Scientist: The target is an ABM domain-containing protein from Thermofilaceae: MYAKTFRYRVEPEKLGEVISLVREMDTRMLSYNVAFRKYTLVRENMGEVEFLEVYLFDGWEDWRKLMEHTRGDEKLEHAWREFESVVKGVFSEDDWEVVGYF

The starting nanobody, numbered sequentially, is: DVQLVESGGGLVQAGGSLRVSCAASGRTSSIYAMGWFRQAPGKEREFVAAINLRIGATYYADSVKGRFTISRDSAKNTVYLQMNSLKPEDTAVYYCAATERVFPFLSDEEDDYDYWGQGTQVTVSS

Structure prediction before any mutation:
Amino acid sequence: MYAKTFRYRVEPEKLGEVISLVREMDTRMLSYNVAFRKYTLVRENMGEVEFLEVYLFDGWEDWRKLMEHTRGDEKLEHAWREFESVVKGVFSEDDWEVVGYF
Amino acid sequence: DVQLVESGGGLVQAGGSLRVSCAASGRTSSIYAMGWFRQAPGKEREFVAAINLRIGATYYADSVKGRFTISRDSAKNTVYLQMNSLKPEDTAVYYCAATERVFPFLSDEEDDYDYWGQGTQVTVSS
């Protein structure tokens, strides 16, 4: 099992808009019928809202299939462009191997 | 069209640092993301790092994470690769790449990049 994570910050005033955009993108990705689970985590950090998005999947081939579907999905690309206009700070992407969970 | 020109390559001792640059020219306003690939003698070209020019999002190959930093200038026409703690295995030709295609996530696949520079040699001596 592996994870892909995305970390970024949002002004509190933009929180509702970002949640809506993330939900729209999640809905598009869920429609591709690729096996994955996704968690969107939030916390306050120094007067800003920090997001941690976690995608969990069995193998990297599942992630590659998911990415193949995103290419050419115009609705997903539109939501992504809007998301880019409202996120703050450095957006980071990281790869993980899951070595245990309960 | 878009042209990419790398610079800043050279010879450096192991443990040292070097910064390579990639200047984009032509239709640069259409560039969405830029990145670095490298090819060592006798090996396939491999991904090093990429940056989204809109929000500054970054992605690194595991072999360089913590040692290399990709960044961009304020005009977004030049990207840099700061290489610290260099090892002999970092010896390669470093290629700049760019894409106009919008991806929700940064890509480490060569086929997702539309424009390529001619490369700059980085040699790390032991």

Colleague: All structures and binding effects here are model predictions, so experiments might show something different.

Scientist: Does mutating the binder's Phe103 to Ser hurt binding?

Colleague: No, it is predicted to help, and becomes the baseline. In CDR3, Phe103 rests against the target's Arg71 and hydrogen-bonds through its backbone to Trp80. Serine only grazes Trp80, which the binder's Ile55 now reaches. A small residue may let the loops settle better, though the contacts don't clearly explain the gain.

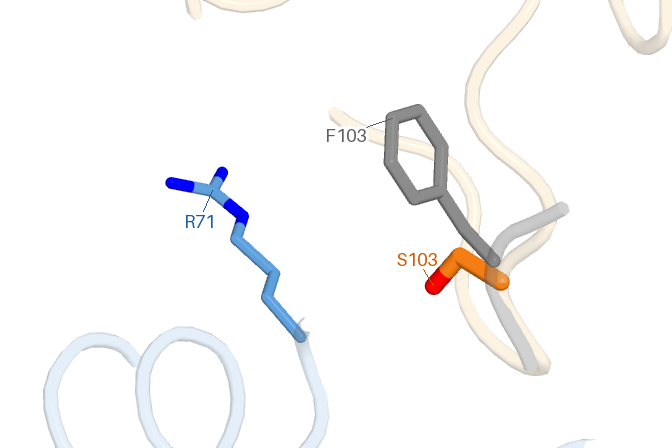
Phe103 to Ser near the target's Arg71, with the old side chain gray, the new one orange and target residues blue. Throughout, dashed lines are the polar contacts of just the one model drawn; the text follows the consensus of the predictions, so the two can differ.

Scientist: Predict the consequence of Tyr32 to Asn with Ala57 to Gly.

Colleague: Probably stronger engagement, so both carry forward. In CDR1, Tyr32 hydrogen-bonds to the target's Trp80 and Glu84, whereas the shorter asparagine bonds to Arg81. In CDR2, glycine gives up most of alanine's contact with the target's Phe91. The binder's Arg101 also gains hydrogen bonds to Thr70 and the Met67 backbone. Neither mutation can be credited alone.

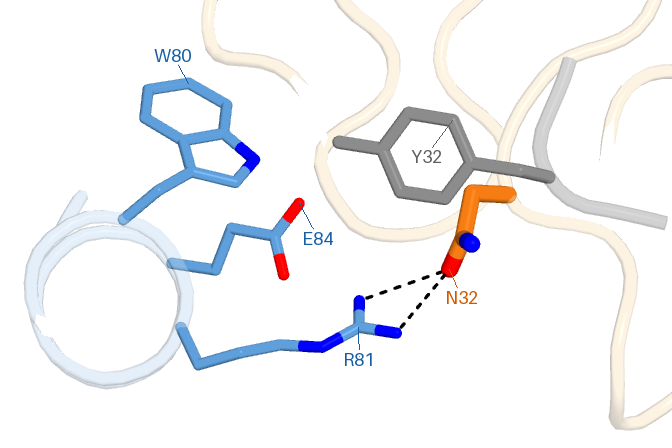
Tyr32 to Asn, with the target's Trp80, Arg81 and Glu84.

Scientist: Would Arg101 to Glu with Ser107 to Thr help or hurt?

Colleague: Hurt badly, by prediction, so the baseline stays. The variant has no reliable placement on the target. Ser107 only brushes the target's Met67, but Arg101 bonds to that helix and lies against Arg71 despite their shared charge. Losing arginine's reach and hydrogen-bond donors is a plausible cause, although both CDR3 positions change.

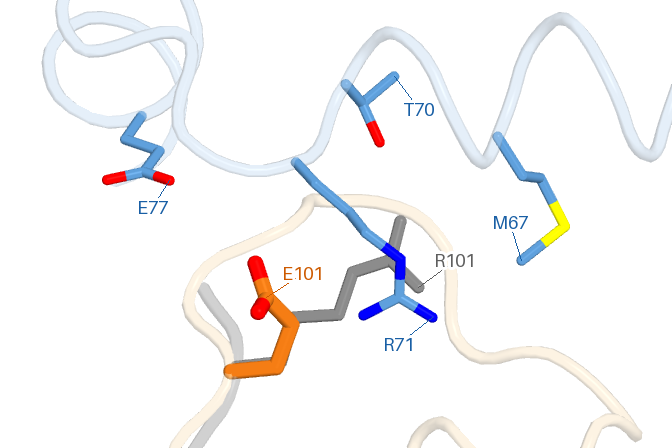
Arg101 to Glu laid onto the earlier design's pose, with the target's Met67, Thr70, Arg71 and Glu77.

Scientist: Does combining Ala33 to Ser, Asn52 to Arg and Gly56 to Asp hurt binding?

Colleague: No, predicted binding improves, and all three join the baseline. Position 33 makes no lasting contact either way, and Asn52 and Gly56 hardly reach the target. Now Arg52 lies against its Trp80 and forms a salt bridge with Glu93, while Asp56 pairs backbone to backbone with Lys88 and Val90. The binder's Ile55 moves from Phe91 to Lys88 and Gly89. This new CDR2 arrangement seems to outweigh losses such as Arg54's salt bridge to the target's Glu84.

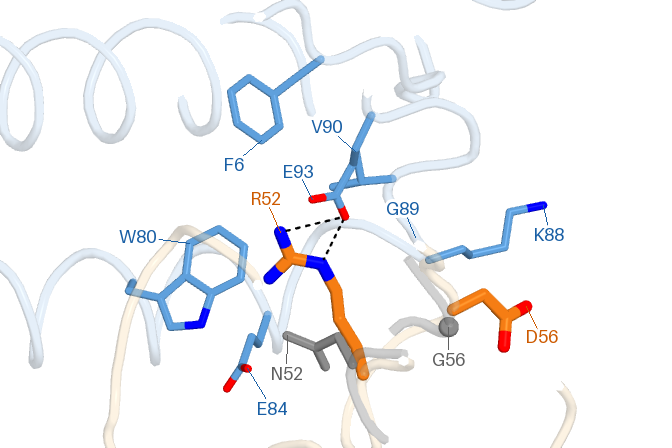
Asn52 to Arg and Gly56 to Asp, with target residues including Trp80, Lys88, Val90 and Glu93.

Scientist: What should Ile55 to His with Asp112 to Trp do to engagement?

Colleague: Probably weaken it greatly, so neither is kept. Ile55 nestles among the target's Trp80, Glu84, Lys88 and Gly89. Histidine holds only Glu84, and neighboring Asp56 loses its backbone pairing. In CDR3, tryptophan touches the target's Met67 and Arg71 but cannot replace Asp112's salt bridge to Arg71. Either loss could matter.

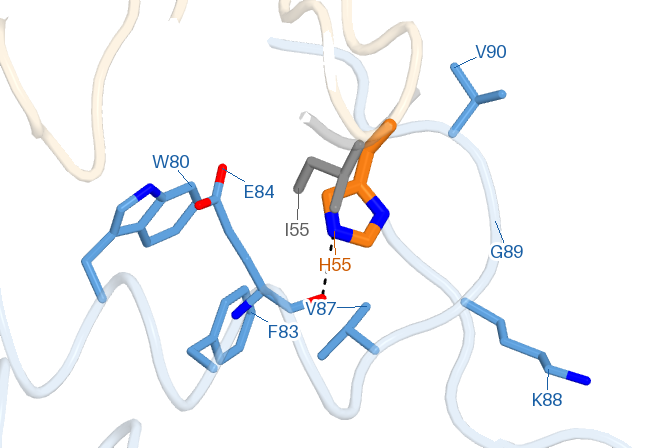
Ile55 to His, with target residues including Trp80, Glu84, Lys88 and Gly89.

Scientist: Would Tyr59 to Glu help or hurt the interaction?

Colleague: It is expected to hurt, and is dropped. This CDR2 tyrosine lies across the target's Glu93 and Asp95, hydrogen-bonding to Lys4 and Asp95. Glutamate gains a salt bridge with Lys4 but brings negative charge beside both acids. Repulsion and the missing ring likely cost more than the bridge returns.

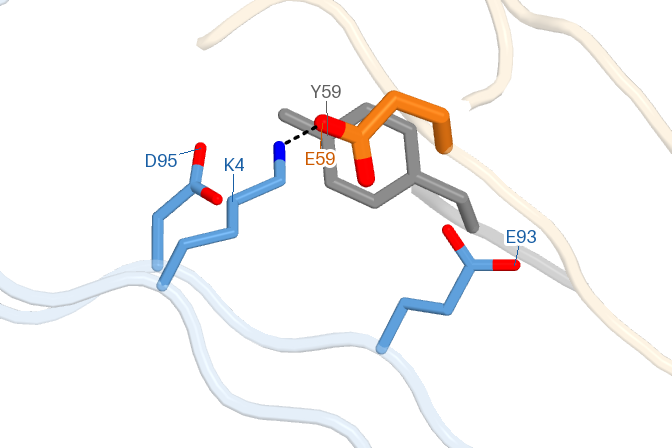
Tyr59 to Glu, with the target's Lys4, Glu93 and Asp95.

Scientist: Does Ile55 to Leu with Gly57 to Ala hurt binding?

Colleague: Yes, severely in the predictions, and we keep the baseline. Leucine retains the target's Trp80 and Glu84 but trades Lys88 and Gly89 for Phe91. Gly57 just skims the target's Val90, while alanine also meets Phe91. Asp56's backbone pairing disappears, suggesting that this turn depends on isoleucine's branching, glycine's flexibility, or both.

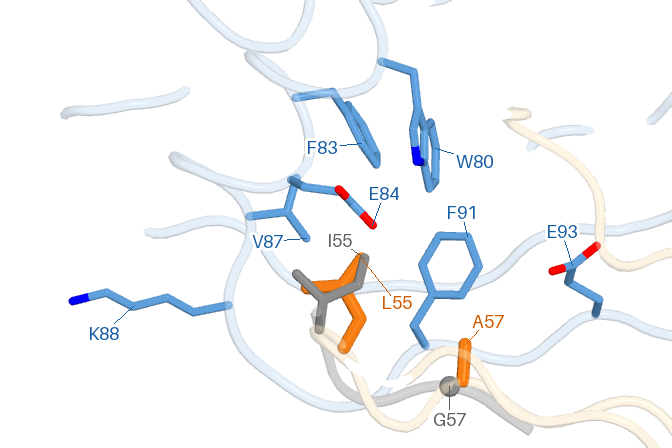
Ile55 to Leu and Gly57 to Ala, with target residues including Trp80, Glu84, Lys88 and Phe91.

Scientist: Predict the consequence of Asp56 to Glu with Leu106 to Tyr.

Colleague: Probably much weaker engagement, so both are discarded. Glu56 pairs with the backbone of the target's Phe91 instead of Lys88 and Val90. In CDR3, tyrosine keeps leucine's contact with the target's Glu93 and adds a backbone hydrogen bond. The longer acid may shift CDR2 out of register, but the tyrosine could contribute too.

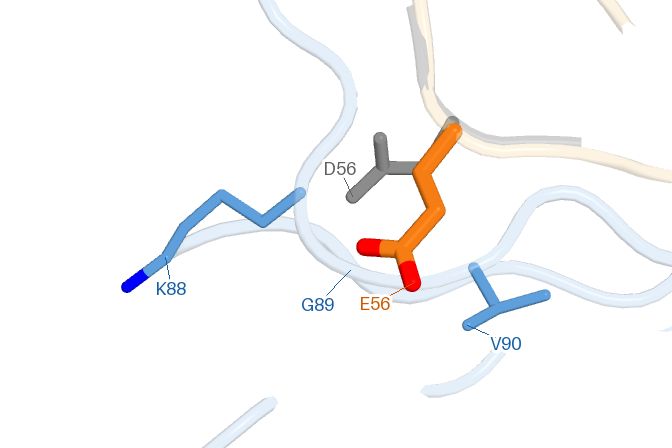
Asp56 to Glu, with the target's Lys88, Gly89 and Val90.

Scientist: Would Leu53 to Trp, Ile55 to Ser and Ser103 to Phe help or hurt?

Colleague: The prediction is a large loss, and none is retained. Position 53 has no stable contact before or after. Ser55 hydrogen-bonds to the target's Glu84 and touches Phe91, but lacks isoleucine's hydrophobic bulk against Trp80. Phe103 meets the target's Met67 and gives up the backbone bond to Trp80 that serine makes in this baseline. The blame can't be divided.

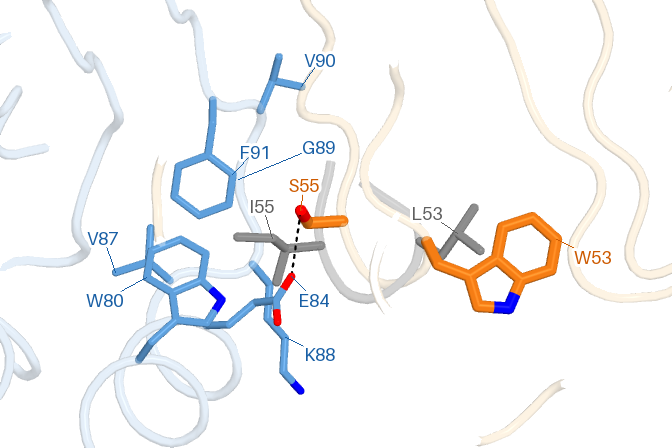
Ile55 to Ser and Leu53 to Trp, with target residues including Trp80, Glu84 and Phe91.

Scientist: Does Pro104 to Leu hurt binding?

Colleague: Yes, modelled binding falls sharply, so proline stays. It sits against the target's Leu76 and Trp80. Leucine keeps both and adds Met25 and Met29, yet the binder's Arg101 loses its bond to Thr70. Proline's rigid ring probably shapes CDR3 in a way that extra hydrophobic contact cannot replace.

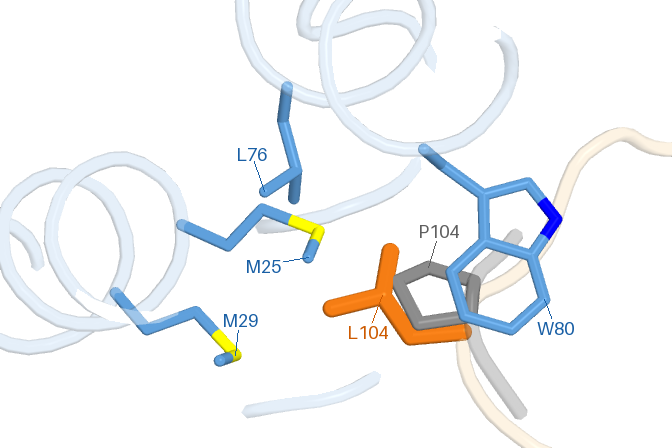
Pro104 to Leu, with the target's Met25, Met29, Leu76 and Trp80.

Scientist: What would Asn32 to Asp do to engagement?

Colleague: Probably very little, and the baseline keeps asparagine. The hydrogen bond to the target's Arg81 becomes a salt bridge, but the new charge sits near its Glu84, and the binder's Arg101 loses its bonds to Met67 and Thr70. These effects may cancel.

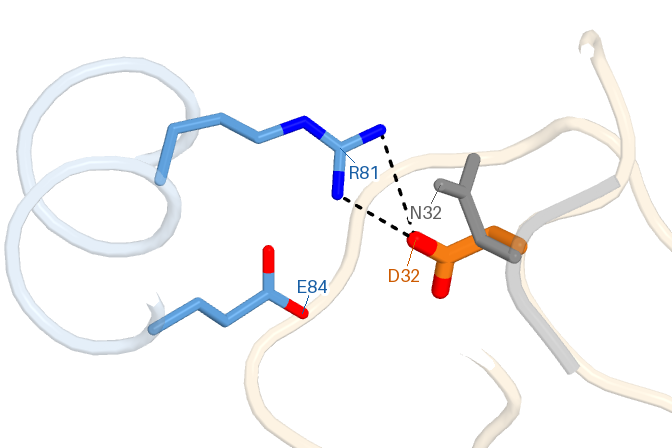
Asn32 to Asp, with the target's Arg81 and Glu84.

Scientist: Would Val102 to Leu, Phe105 to His and Leu106 to Phe help or hurt?

Colleague: They are predicted to hurt greatly, and are set aside. No dependable binding arrangement emerges. In the baseline, Val102 touches the target's Glu77 and Arg81, Leu106 touches Glu93, and Phe105 fills a hydrophobic pocket of Phe6, Met29, Tyr55, Trp63 and Met67. Polar histidine seems a poor match there, though this round doesn't isolate it.

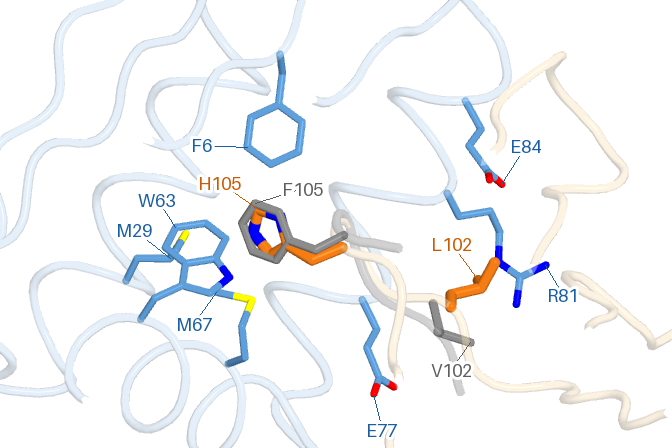
Phe105 to His and Val102 to Leu, with target residues including Phe6, Met29, Trp63, Glu77 and Arg81.

Scientist: Does Val102 to Tyr hurt binding?

Colleague: Yes, computed binding weakens, so valine remains. Tyrosine keeps the target's Glu77 and Arg81, reaches Trp80 and hydrogen-bonds to Glu84. However, the binder's Asn32 and Arg54 both lose hold of Arg81, so the large ring may be crowding them out.

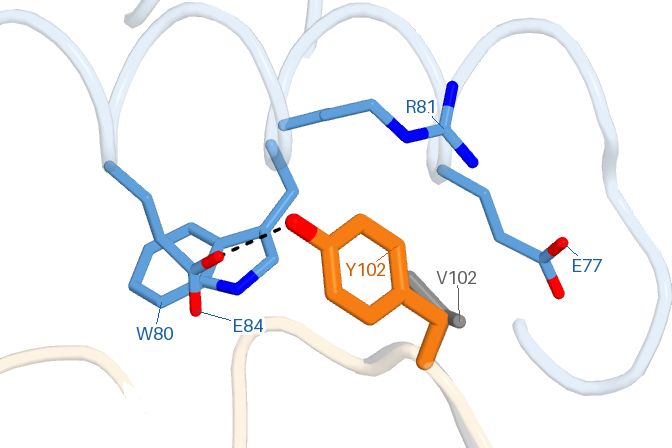
Val102 to Tyr, with the target's Glu77, Trp80, Arg81 and Glu84.

Scientist: Predict the consequence of Arg52 to Met, Tyr59 to Ser and Arg101 to Glu.

Colleague: Probably far weaker engagement, leaving the baseline unchanged. Met52 touches the target's Trp80 and Phe91 but forfeits the Glu93 salt bridge. Ser59 bonds to Glu93 in place of Lys4 and Asp95. Glu101 loses arginine's hydrogen bonds and approaches the target's negative Glu77. Any of these could contribute.

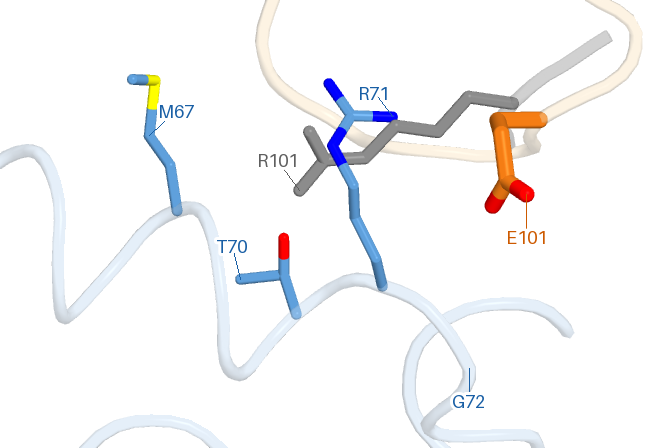
Arg101 to Glu, with the target's Met67, Thr70, Arg71 and Gly72.

Scientist: Would Val102 to Ala help or hurt?

Colleague: Hurt, according to the predictions, so it isn't adopted. Alanine still touches the target's Glu77 and Arg81, but the binder's Arg54 slips off Arg81 and Arg101 loses its hydrogen bonds. Taken with the tyrosine result, this suggests valine is about the size needed to support its neighbors.

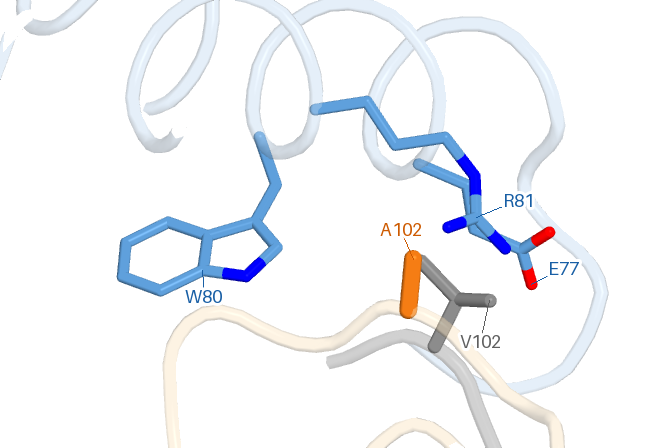
Val102 to Ala, with the target's Glu77, Trp80 and Arg81.

Scientist: Does Thr58 to Val with Ser103 to Tyr hurt binding?

Colleague: Yes, the expected loss is large, and neither is kept. Position 58 in CDR2 only skims the target around Glu93 either way. Tyr103 leans on the target's Thr70 and loses serine's backbone bond to Trp80. That fits the phenylalanine results, suggesting a ring is unwelcome here, though Val58 may share responsibility.

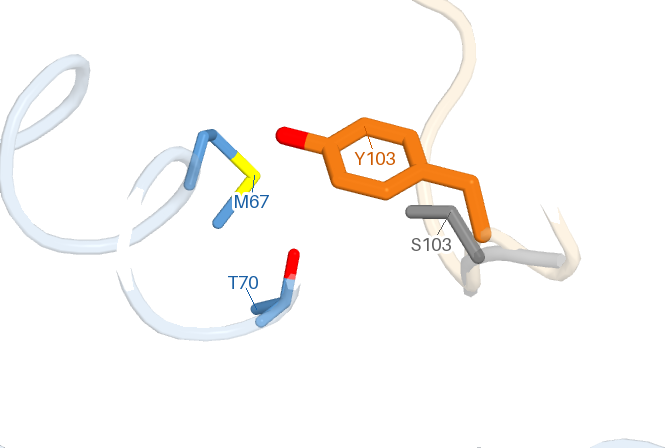
Ser103 to Tyr, with the target's Met67 and Thr70.

Scientist: Which design comes out best overall?

Colleague: The round four baseline, predicted to bind far better than the start. It carries Tyr32 to Asn, Ala33 to Ser, Asn52 to Arg, Gly56 to Asp, Ala57 to Gly and Phe103 to Ser.

Its sequence is: DVQLVESGGGLVQAGGSLRVSCAASGRTSSINSMGWFRQAPGKEREFVAAIRLRIDGTYYADSVKGRFTISRDSAKNTVYLQMNSLKPEDTAVYYCAATERVSPFLSDEEDDYDYWGQGTQVTVSS

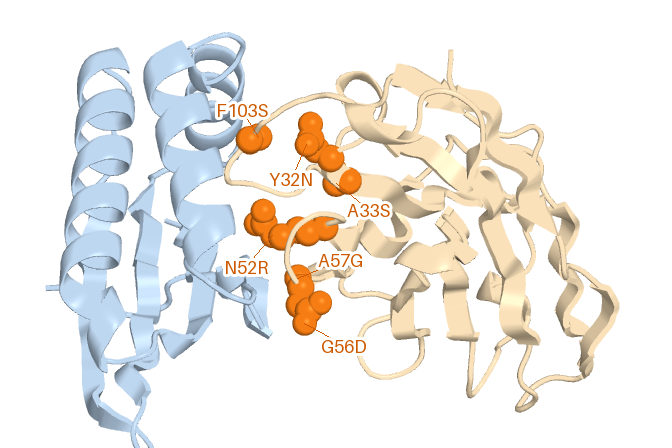
The whole final complex, with the target pale blue, the binder pale orange and side chains that differ from the start as orange spheres.

Scientist: What does this target want from a binder?

Colleague: In CDR3, the predictions favor hydrophobic Phe105 in the pocket around the target's Trp63, rigid Pro104 against Trp80, small Ser103 and compact Val102. Beside them, Arg101 donates hydrogen bonds to the target's Met67 and Thr70, and Asp112 pairs with its Arg71.

In CDR2, they favor Ile55, Asp56 and Gly57 in a turn that pairs with the backbone of the target's Lys88 and Val90. Arg52 and neutral, aromatic Tyr59 suit the target's acidic Glu93 and Asp95, and framework Lys65 meets its Asp94. In CDR1, either asparagine or aspartate at 32 serves the target's Arg81. Several of these preferences rest on combined mutations, so they are less certain.

The predictions argue against an acid at binder position 59, rings at 102 or 103, shrinking Val102 and replacing Pro104. Acids at 101 and substitutes at 55 also fare poorly, though only seen in combinations. Above all, avoid buying a new contact at the cost of those the neighboring residues already make.